# Reshaping a minibinder against a Paracoccus HTH domain

The surface this binder covers is mostly helical and rich in arginine, with a few exposed nonpolar side chains and several serines among the charges. It belongs to an HTH (helix-turn-helix) domain-containing protein from Paracoccus.

Target sequence: MPYEPNGPGWKRGATSADAAAKIAPRAETLRQMALDALRAAGEPMTADEIAARLRMDRLSIRPRISELKSAGRVVDSGQRGKTQAGKNAVRWRIAGAGGANHG

The starting design was a helical minibinder of 87 residues: PSEKEILIEDLVAYLVHKLEELKEENPDLAEELEKLIEKLLKYYEEGDYEPLAEVVKDIIKVLAELVDDPDDFKETAKEIFDRIEEQ

The two are predicted to dock like this:
């Protein structure tokens, strides 16, 4: 084995990593658009209402809202609305910036 | 990119996000999900949408074991699966 092949693409999961890198900027763009829509509306909205305001597919926006909730960027407003199918859904609001503790 | 391709990519972005959370909470389930994501991406890049749809079904089964899914993602994944099946 006197020569090693060049190629970082030999590692397991290279295809998954390439695909993830390709799609990460889109997901970030959609998250920012959803936040901007909430700011512009000035009121809580369901994920489907956000998608409608953005004129985008609700199936593209719903995962973005879940990601934003997990990151603490949006929170349950206490208000309820409906999904496109008529099911009850949380209306989300933008969380404030996290407070810094002095401790 | 077609509407189907966009939805699959958006689903993959979410699954990768969930995988990172799940690694801390349930490493065994995270390993299952990671293998399914790799299969999903393989079939997606090959354009093999029939086996891709079957992998999405398996992913839904794994996600059904999550106790806390407050955003109805399981339903969203099923709707994406249905749209993939429409061709």
């Amino acid at each position: 084995m006197p020569y090693e092949p060049n190629g970082p693409g030999w590692k397991r999961g290279a295809t998954s990593a390439d695909a993830a890198a390709k799609i990460a900027p889109r997901a970030e763009t959609l998250r920012q658009m959803a936040l901007d829509a909430l700011r512009a509306a000035g009121e809580p909205m369901t994920a489907d209402e956000i998608a409608a305001r953005l004129r985008m597919d609700r199936l593209s926006i719903r995962p973005r809202i879940s990601e934003l909730k997990s990151a603490g960027r949006v929170v349950d407003s206490g208000q309820r609305g409906k999904t496109q199918a008529g099911k009850n859904a949380v209306r989300w609001r933008i969380a404030g910036a996290g407070g810094a503790n002095h401790g | 990119p077609s509407e189907k391709e966009i939805l699959i990519e958006d689903l993959v972005a979410y699954l990768v996000h969930k995988l990172e959370e799940l690694k801390e909470e349930n490493p065994d389930l995270a390993e299952e999900l990671e293998k399914l994501i790799e299969k999903l991406l393989k079939y997606y890049e090959e354009g093999d949408y029939e086996p891709l749809a079957e992998v999405v079904k398996d992913i839904i089964k794994v996600l059904a074991e999550l106790v806390d899914d407050p955003d109805d993602f399981k339903e969203t994944a099923k709707e994406i699966f249905d749209r993939i099946e429409e061709q």

Its first and fourth helices made most of the contacts, with the second reaching toward the target's N-terminal region. Every structure and binding effect here was computed, not measured.

## 1. E79D + R83S

In the binder's fourth helix, E79 formed salt bridges with target R58 and R62, and R83 formed one with target D57. Both also lay against target L59. In silico, the affinity of E79D + R83S declined relative to the starting design.

The variant could not be placed reliably on the target. Aspartate may have been too short to reach the arginines, and serine offers little to pack against a leucine, but the two effects could not be separated.

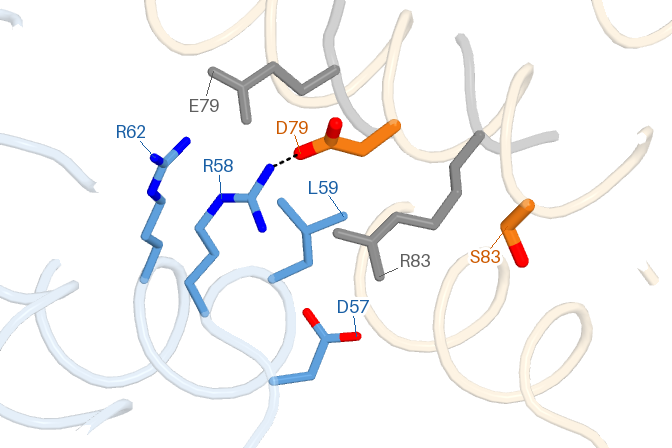
E79D + R83S beside target D57, R58, L59 and R62, with old side chains in gray, new ones in orange and target residues in blue. Each close-up shows one of several predicted models, with close polar atoms joined by dashes; the text follows the consensus of the predictions, so the two can differ.

## 2. E79D + R83E

This design again shortened E79, the partner of target R58 and R62, while reversing the charge of R83 opposite target D57. The prediction for E79D + R83E was a setback.

No dependable binding mode emerged. Repulsion from target D57 is plausible, although the mutation shared with the previous design could account for both results.

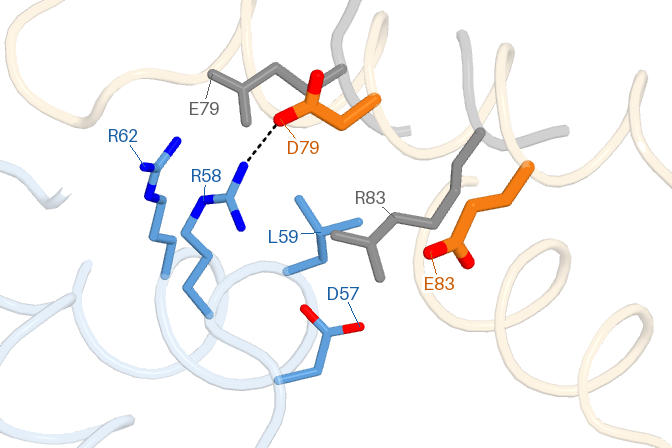
E79D + R83E with target D57, R58, L59 and R62.

## 3. L7V + D10G

In the first helix, L7 rested on target L59, while D10 bridged target R26 and R64 and hydrogen-bonded to target S60. Predicted affinity after L7V + D10G turned out far lower.

The modelled complex was too uncertain to read. I suspect mainly the glycine, which removes a well-connected carboxylate and tends to destabilize helices.

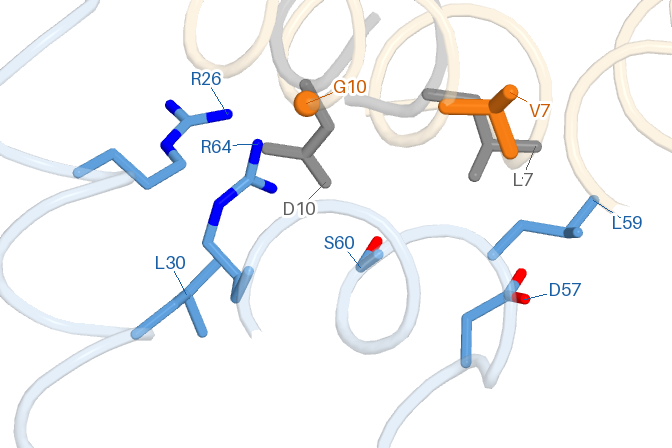
L7V + D10G among target R26, L59, S60 and R64.

## 4. E9K + D10E + E38R + I80R

Binder E9 lay against target I23, D10 paired with target R26 and R64, E38 grazed target G13, and I80 touched target L59. In silico, the quadruple variant's affinity fell far below that of the starting design.

It had no trustworthy pose. Adding three basic residues probably suited this arginine-rich surface poorly, and the longer acid at position 10 may have fitted less well.

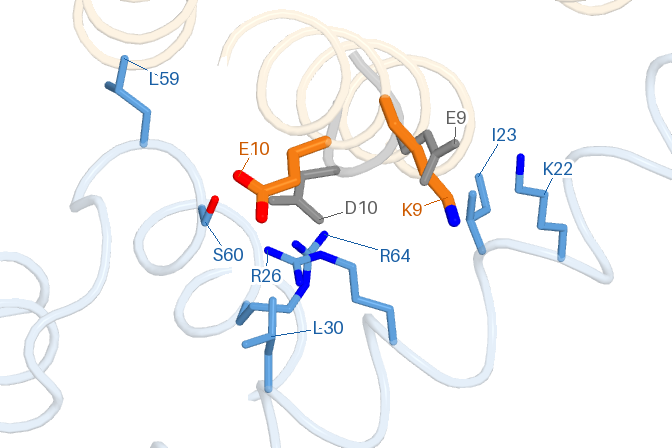
E9K + D10E near target I23, R26, S60 and R64, with the variant laid onto the earlier design's pose.

## 5. P70V + F73R

At the start of the fourth helix, P70 only brushed target K69, and F73 had no consistent target contact. For P70V + F73R, the computed result was a large setback.

The variant's placement was uncertain, and the old contacts do not explain the loss. Proline often initiates a helix and phenylalanine often fills a core, so the binder's own fold may have suffered.

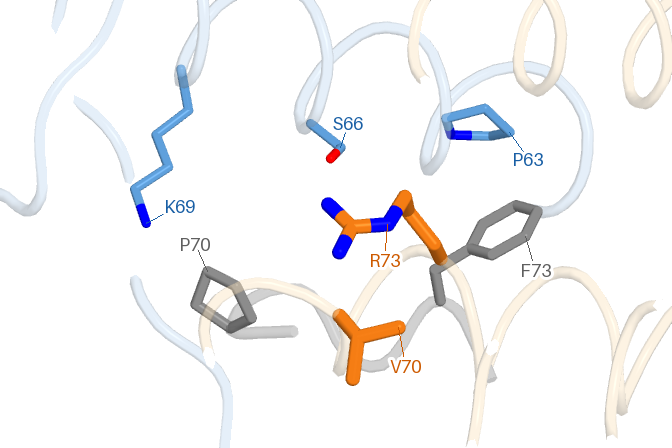
P70V + F73R near target P63, S66 and K69, with the variant superposed on the earlier design's pose.

## 6. L7V + E21Y

Toward opposite ends of the first helix, L7 touched target L59 and E21 hydrogen-bonded to target S70. Modelled affinity following L7V + E21Y was essentially unchanged, and the starting design was kept.

V7 still reached target L59, whereas Y21 found no lasting partner. The hydrogen bond therefore looked dispensable, and the tolerance of valine pointed to D10G as the main problem in design 3.

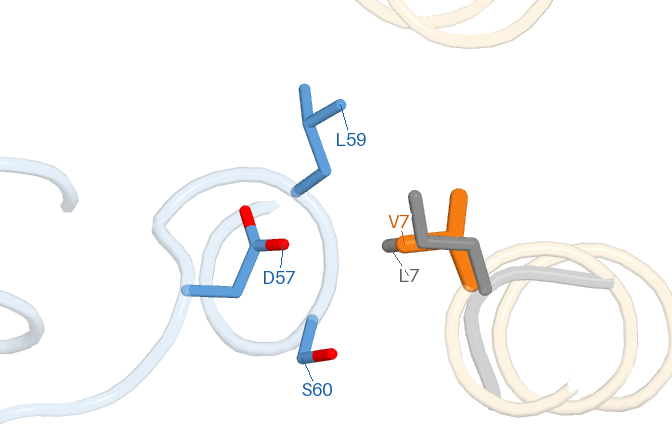
L7V beside target D57, L59 and S60.

## 7. D10W + R83I

Hydrophobic residues replaced D10, which paired with target R26 and R64, and R83, which paired with target D57. The computed affinity of D10W + R83I dropped sharply relative to the starting design.

No convincing complex was obtained. A bulky, uncharged indole seems a poor substitute for a small acid between two arginines, though R83I may have contributed.

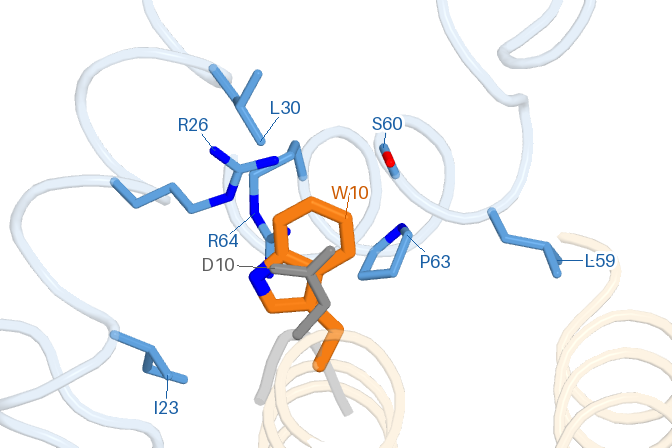
D10W surrounded by target R26, S60, P63 and R64.

## 8. I6L + D72E

I6, in the first helix, skimmed target R26 and S60, while D72, in the fourth, had no stable contact with the target. The prediction for I6L + D72E was a large improvement, making this the best design so far.

L6 settled against target R26. E72 lay against target A89 and made a backbone hydrogen bond with target R62. Nearby, binder D69 gained a hydrogen bond to target S66 and a salt bridge to target K69. Leucine and glutamate both favor helices more than the residues they replaced, which may have helped alongside their altered reach. Neither mutation was tested alone.

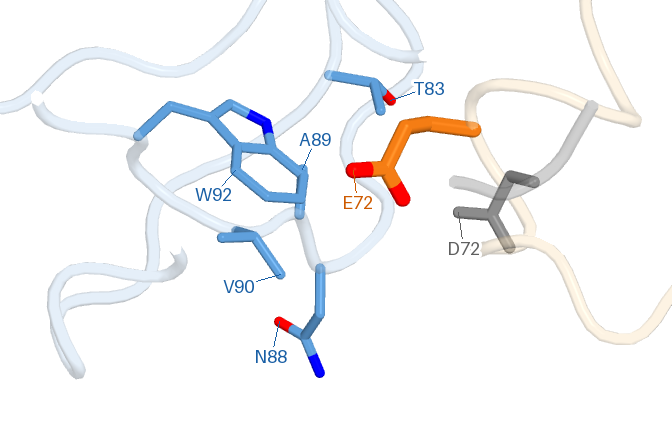
D72E near target N88, A89, V90 and W92.

## 9. E9M + H17F + K18F + E21K

Along the first helix of design 8, E9 touched target I23 and H17 touched target E67. H17 and E21 hydrogen-bonded to target S70, and K18 sat near the like charge of target K69. Predicted affinity with the four mutations came out higher, and all were carried forward.

M9 contacted target W10 and I23, F17 covered target E67, and F18 rested on target S70, which K21 only grazed. Broader nonpolar packing and relief of the lysine repulsion may together have outweighed the lost polar contacts, including D10's salt bridge to target R64.

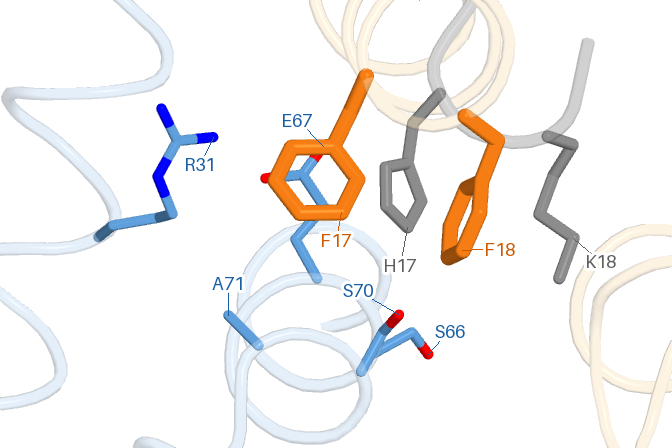
H17F + K18F facing target S66, E67, S70 and A71.

## 10. L6M + D10G + V12L + E79L

Binder L6 leaned on target R26, D10 engaged target R26, S60 and R64, V12 touched target I23, and E79 paired with target R58 and R62. In silico, this variant bound far more weakly than design 9, the best design so far.

M6, G10 and L12 made only glancing contacts, and L79 kept its packing on target L59 without the salt bridges. Removing two acids from a basic interface is the likeliest explanation.

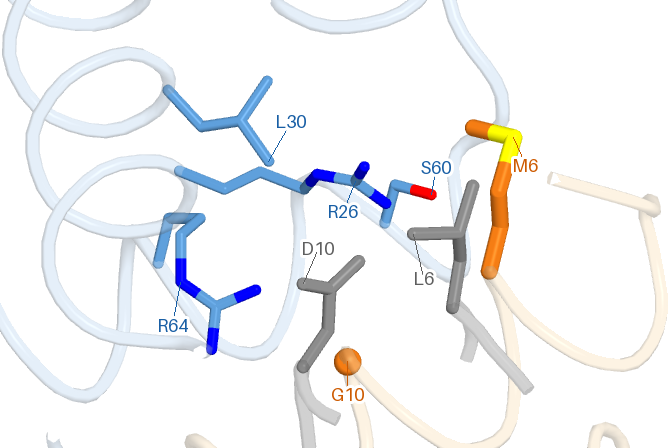
L6M + D10G with target R26, L30, S60 and R64.

## 11. L22V + Y49F

Neither L22 in the first helix nor Y49 in the third made sustained contact with the target. For L22V + Y49F, the computed result was a large improvement, and this became the best design so far.

The new side chains also stayed off the target, but the binder shifted. D10 regained its salt bridge to target R64, Y14 gained a hydrogen bond to target S66, and M9 moved from target I23 to R26. Altered packing within the binder may have reseated it, though the contacts do not show how.

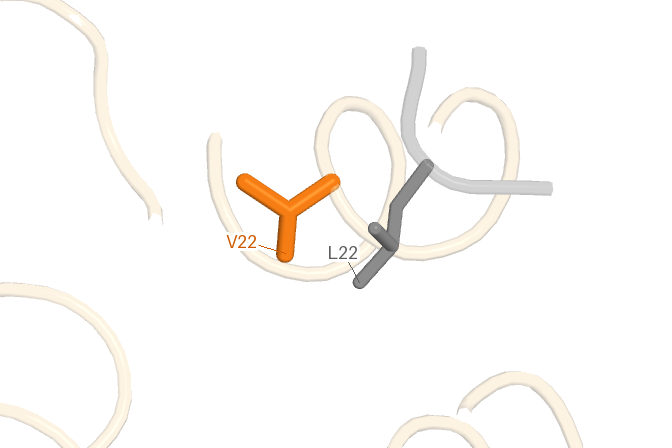
L22V with the old binder laid onto the new pose and no target residue close enough to draw.

## 12. A13E + F18K + E20D + E45M

A13 lay just within reach of target I23, A27, R64 and E67. F18 rested on target S70, E20 brushed target N6, and E45 touched target T15 and paired with target K22. Modelled affinity after these mutations turned out far lower than for design 11.

E13 packed on target I23 and A27 but brought its charge close to target E67. K18 hydrogen-bonded to target S66, which Y14 released. D20 had no regular partner, and M45 replaced a salt bridge with packing on target A19 and K22. Repulsion and weakened aromatic contacts could both have mattered.

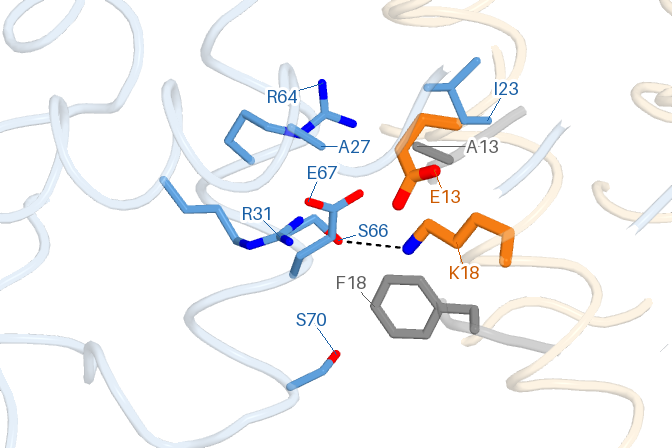
A13E + F18K near target I23, A27, S66, E67 and S70.

## 13. I80V + R83E

In the fourth helix, I80 now sat on target P63, while R83 paired with target D57 and lay along target L59. The predicted affinity of I80V + R83E declined relative to the best design so far.

The binder moved, V80 met target L59, and E83 faced the like charge of target D57. D10 also lost its salt bridge to target R64. As in design 2, an acid at position 83 looked unfavorable, but again it came with a second mutation.

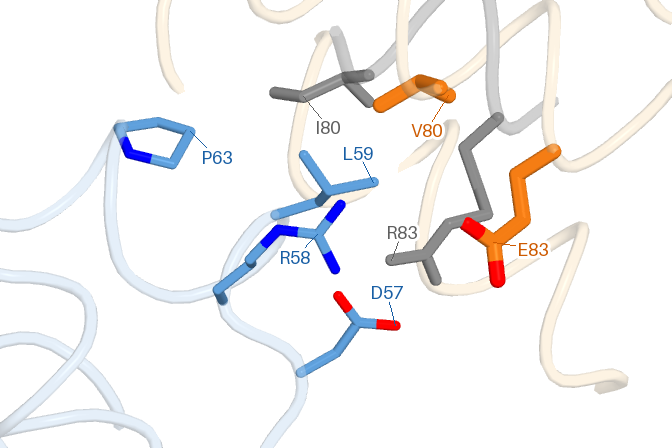
I80V + R83E beside target D57, R58, L59 and P63.

## 14. F18L + E24Q

F18 lay against target S70, and E24, further along the first helix, had no persistent target contact. The prediction for F18L + E24Q was a large setback.

Neither new residue held onto the target. The pose shifted, costing Y14 its hydrogen bond to target S66 and K21 its contact with target S70. Together with design 12, this suggests that the ring at position 18 helped seat the helix.

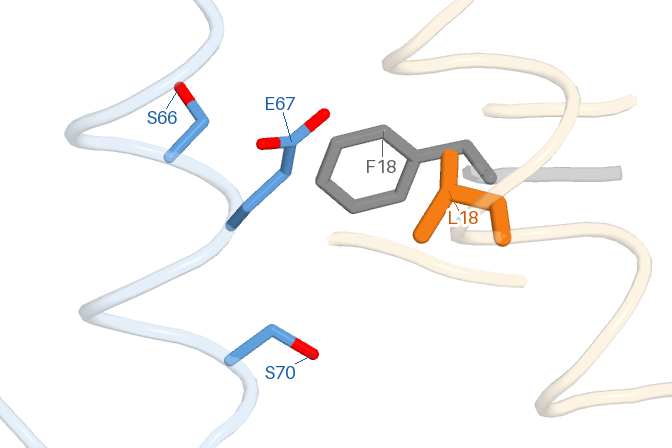
F18L opposite target S66, E67 and S70.

## 15. L7Y + L41V

L7 now only skimmed target D57, L59 and S60, while L41, in the second helix, covered target S16, A19 and A20. Computed affinity following L7Y + L41V was about the same, so design 11 was retained.

Y7 packed against target D57 and L59 and hydrogen-bonded to the aspartate, which lost its salt bridge with binder R83. The smaller V41 kept only target A19. Gains and losses may have cancelled.

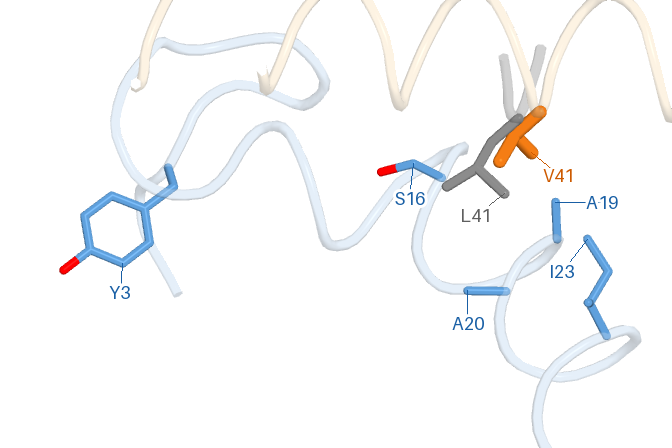
L41V against target S16, A19, A20 and I23.

## 16. K21R + R83K

Two basic residues were exchanged: K21, which touched target S70, and R83, which paired with target D57 and lay on target L59. In silico, K21R + R83K was on par with the best design so far and was not adopted.

R21 added hydrogen bonds to target S70, including its backbone, while K83 kept the leucine contact without the salt bridge. Either these changes offset each other or neither mattered much.

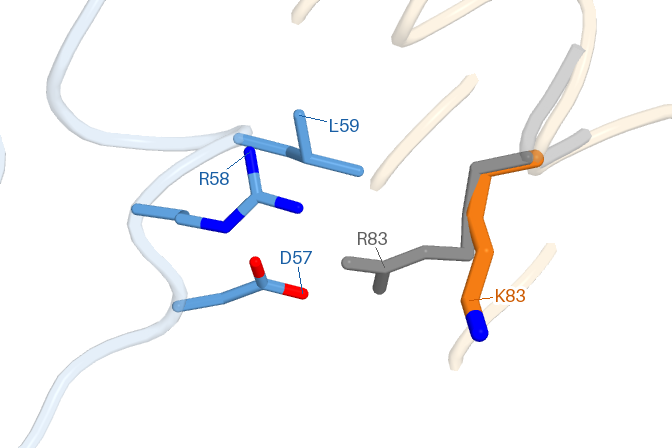
R83K next to target D57, R58 and L59.

## What this target wants from a binder

The best design overall was design 11, carrying I6L + E9M + H17F + K18F + E21K + L22V + Y49F + D72E. It was predicted to bind far better than the start, with a confidently modelled interface.

Final sequence: PSEKELLIMDLVAYLVFFLEKVKEENPDLAEELEKLIEKLLKYYEEGDFEPLAEVVKDIIKVLAELVDDPDEFKETAKEIFDRIEEQ

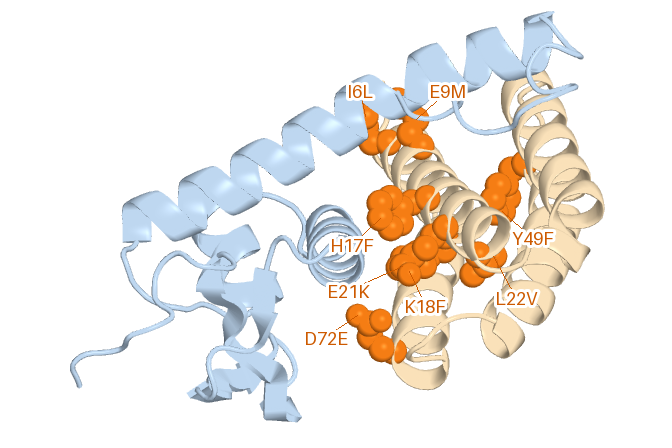
The final complex, with the target in pale blue, the binder in pale orange and side chains that differ from the start as orange spheres.

The predictions favor an aspartate at binder position 10, engaging target R26, S60 and R64. Every design that replaced it, even with glutamate, fared far worse, although none changed it alone. Around it they favor nonpolar side chains at 6, 9 and 12 against target R26 and I23, and aromatics at 14, 17 and 18 along the target helix from P63 to S70.

At the edges, the favored design places acids at 45, 69 and 79 opposite target K22, K69 and R62, with glutamate at 72 reaching target S66. It has aliphatic residues at 41 and 80, and a long basic side chain at 83 lying on target L59. Binder positions 7, 21 and 41 appear tolerant, while V22 and F49 are worth keeping as a pair despite making no direct contact.

With the caution that mutations always came in groups, the predictions argue against shortening or neutralizing binder E79, placing acids at 13 or 83, removing the ring at 18, adding several positive charges at once, or disturbing P70 and F73.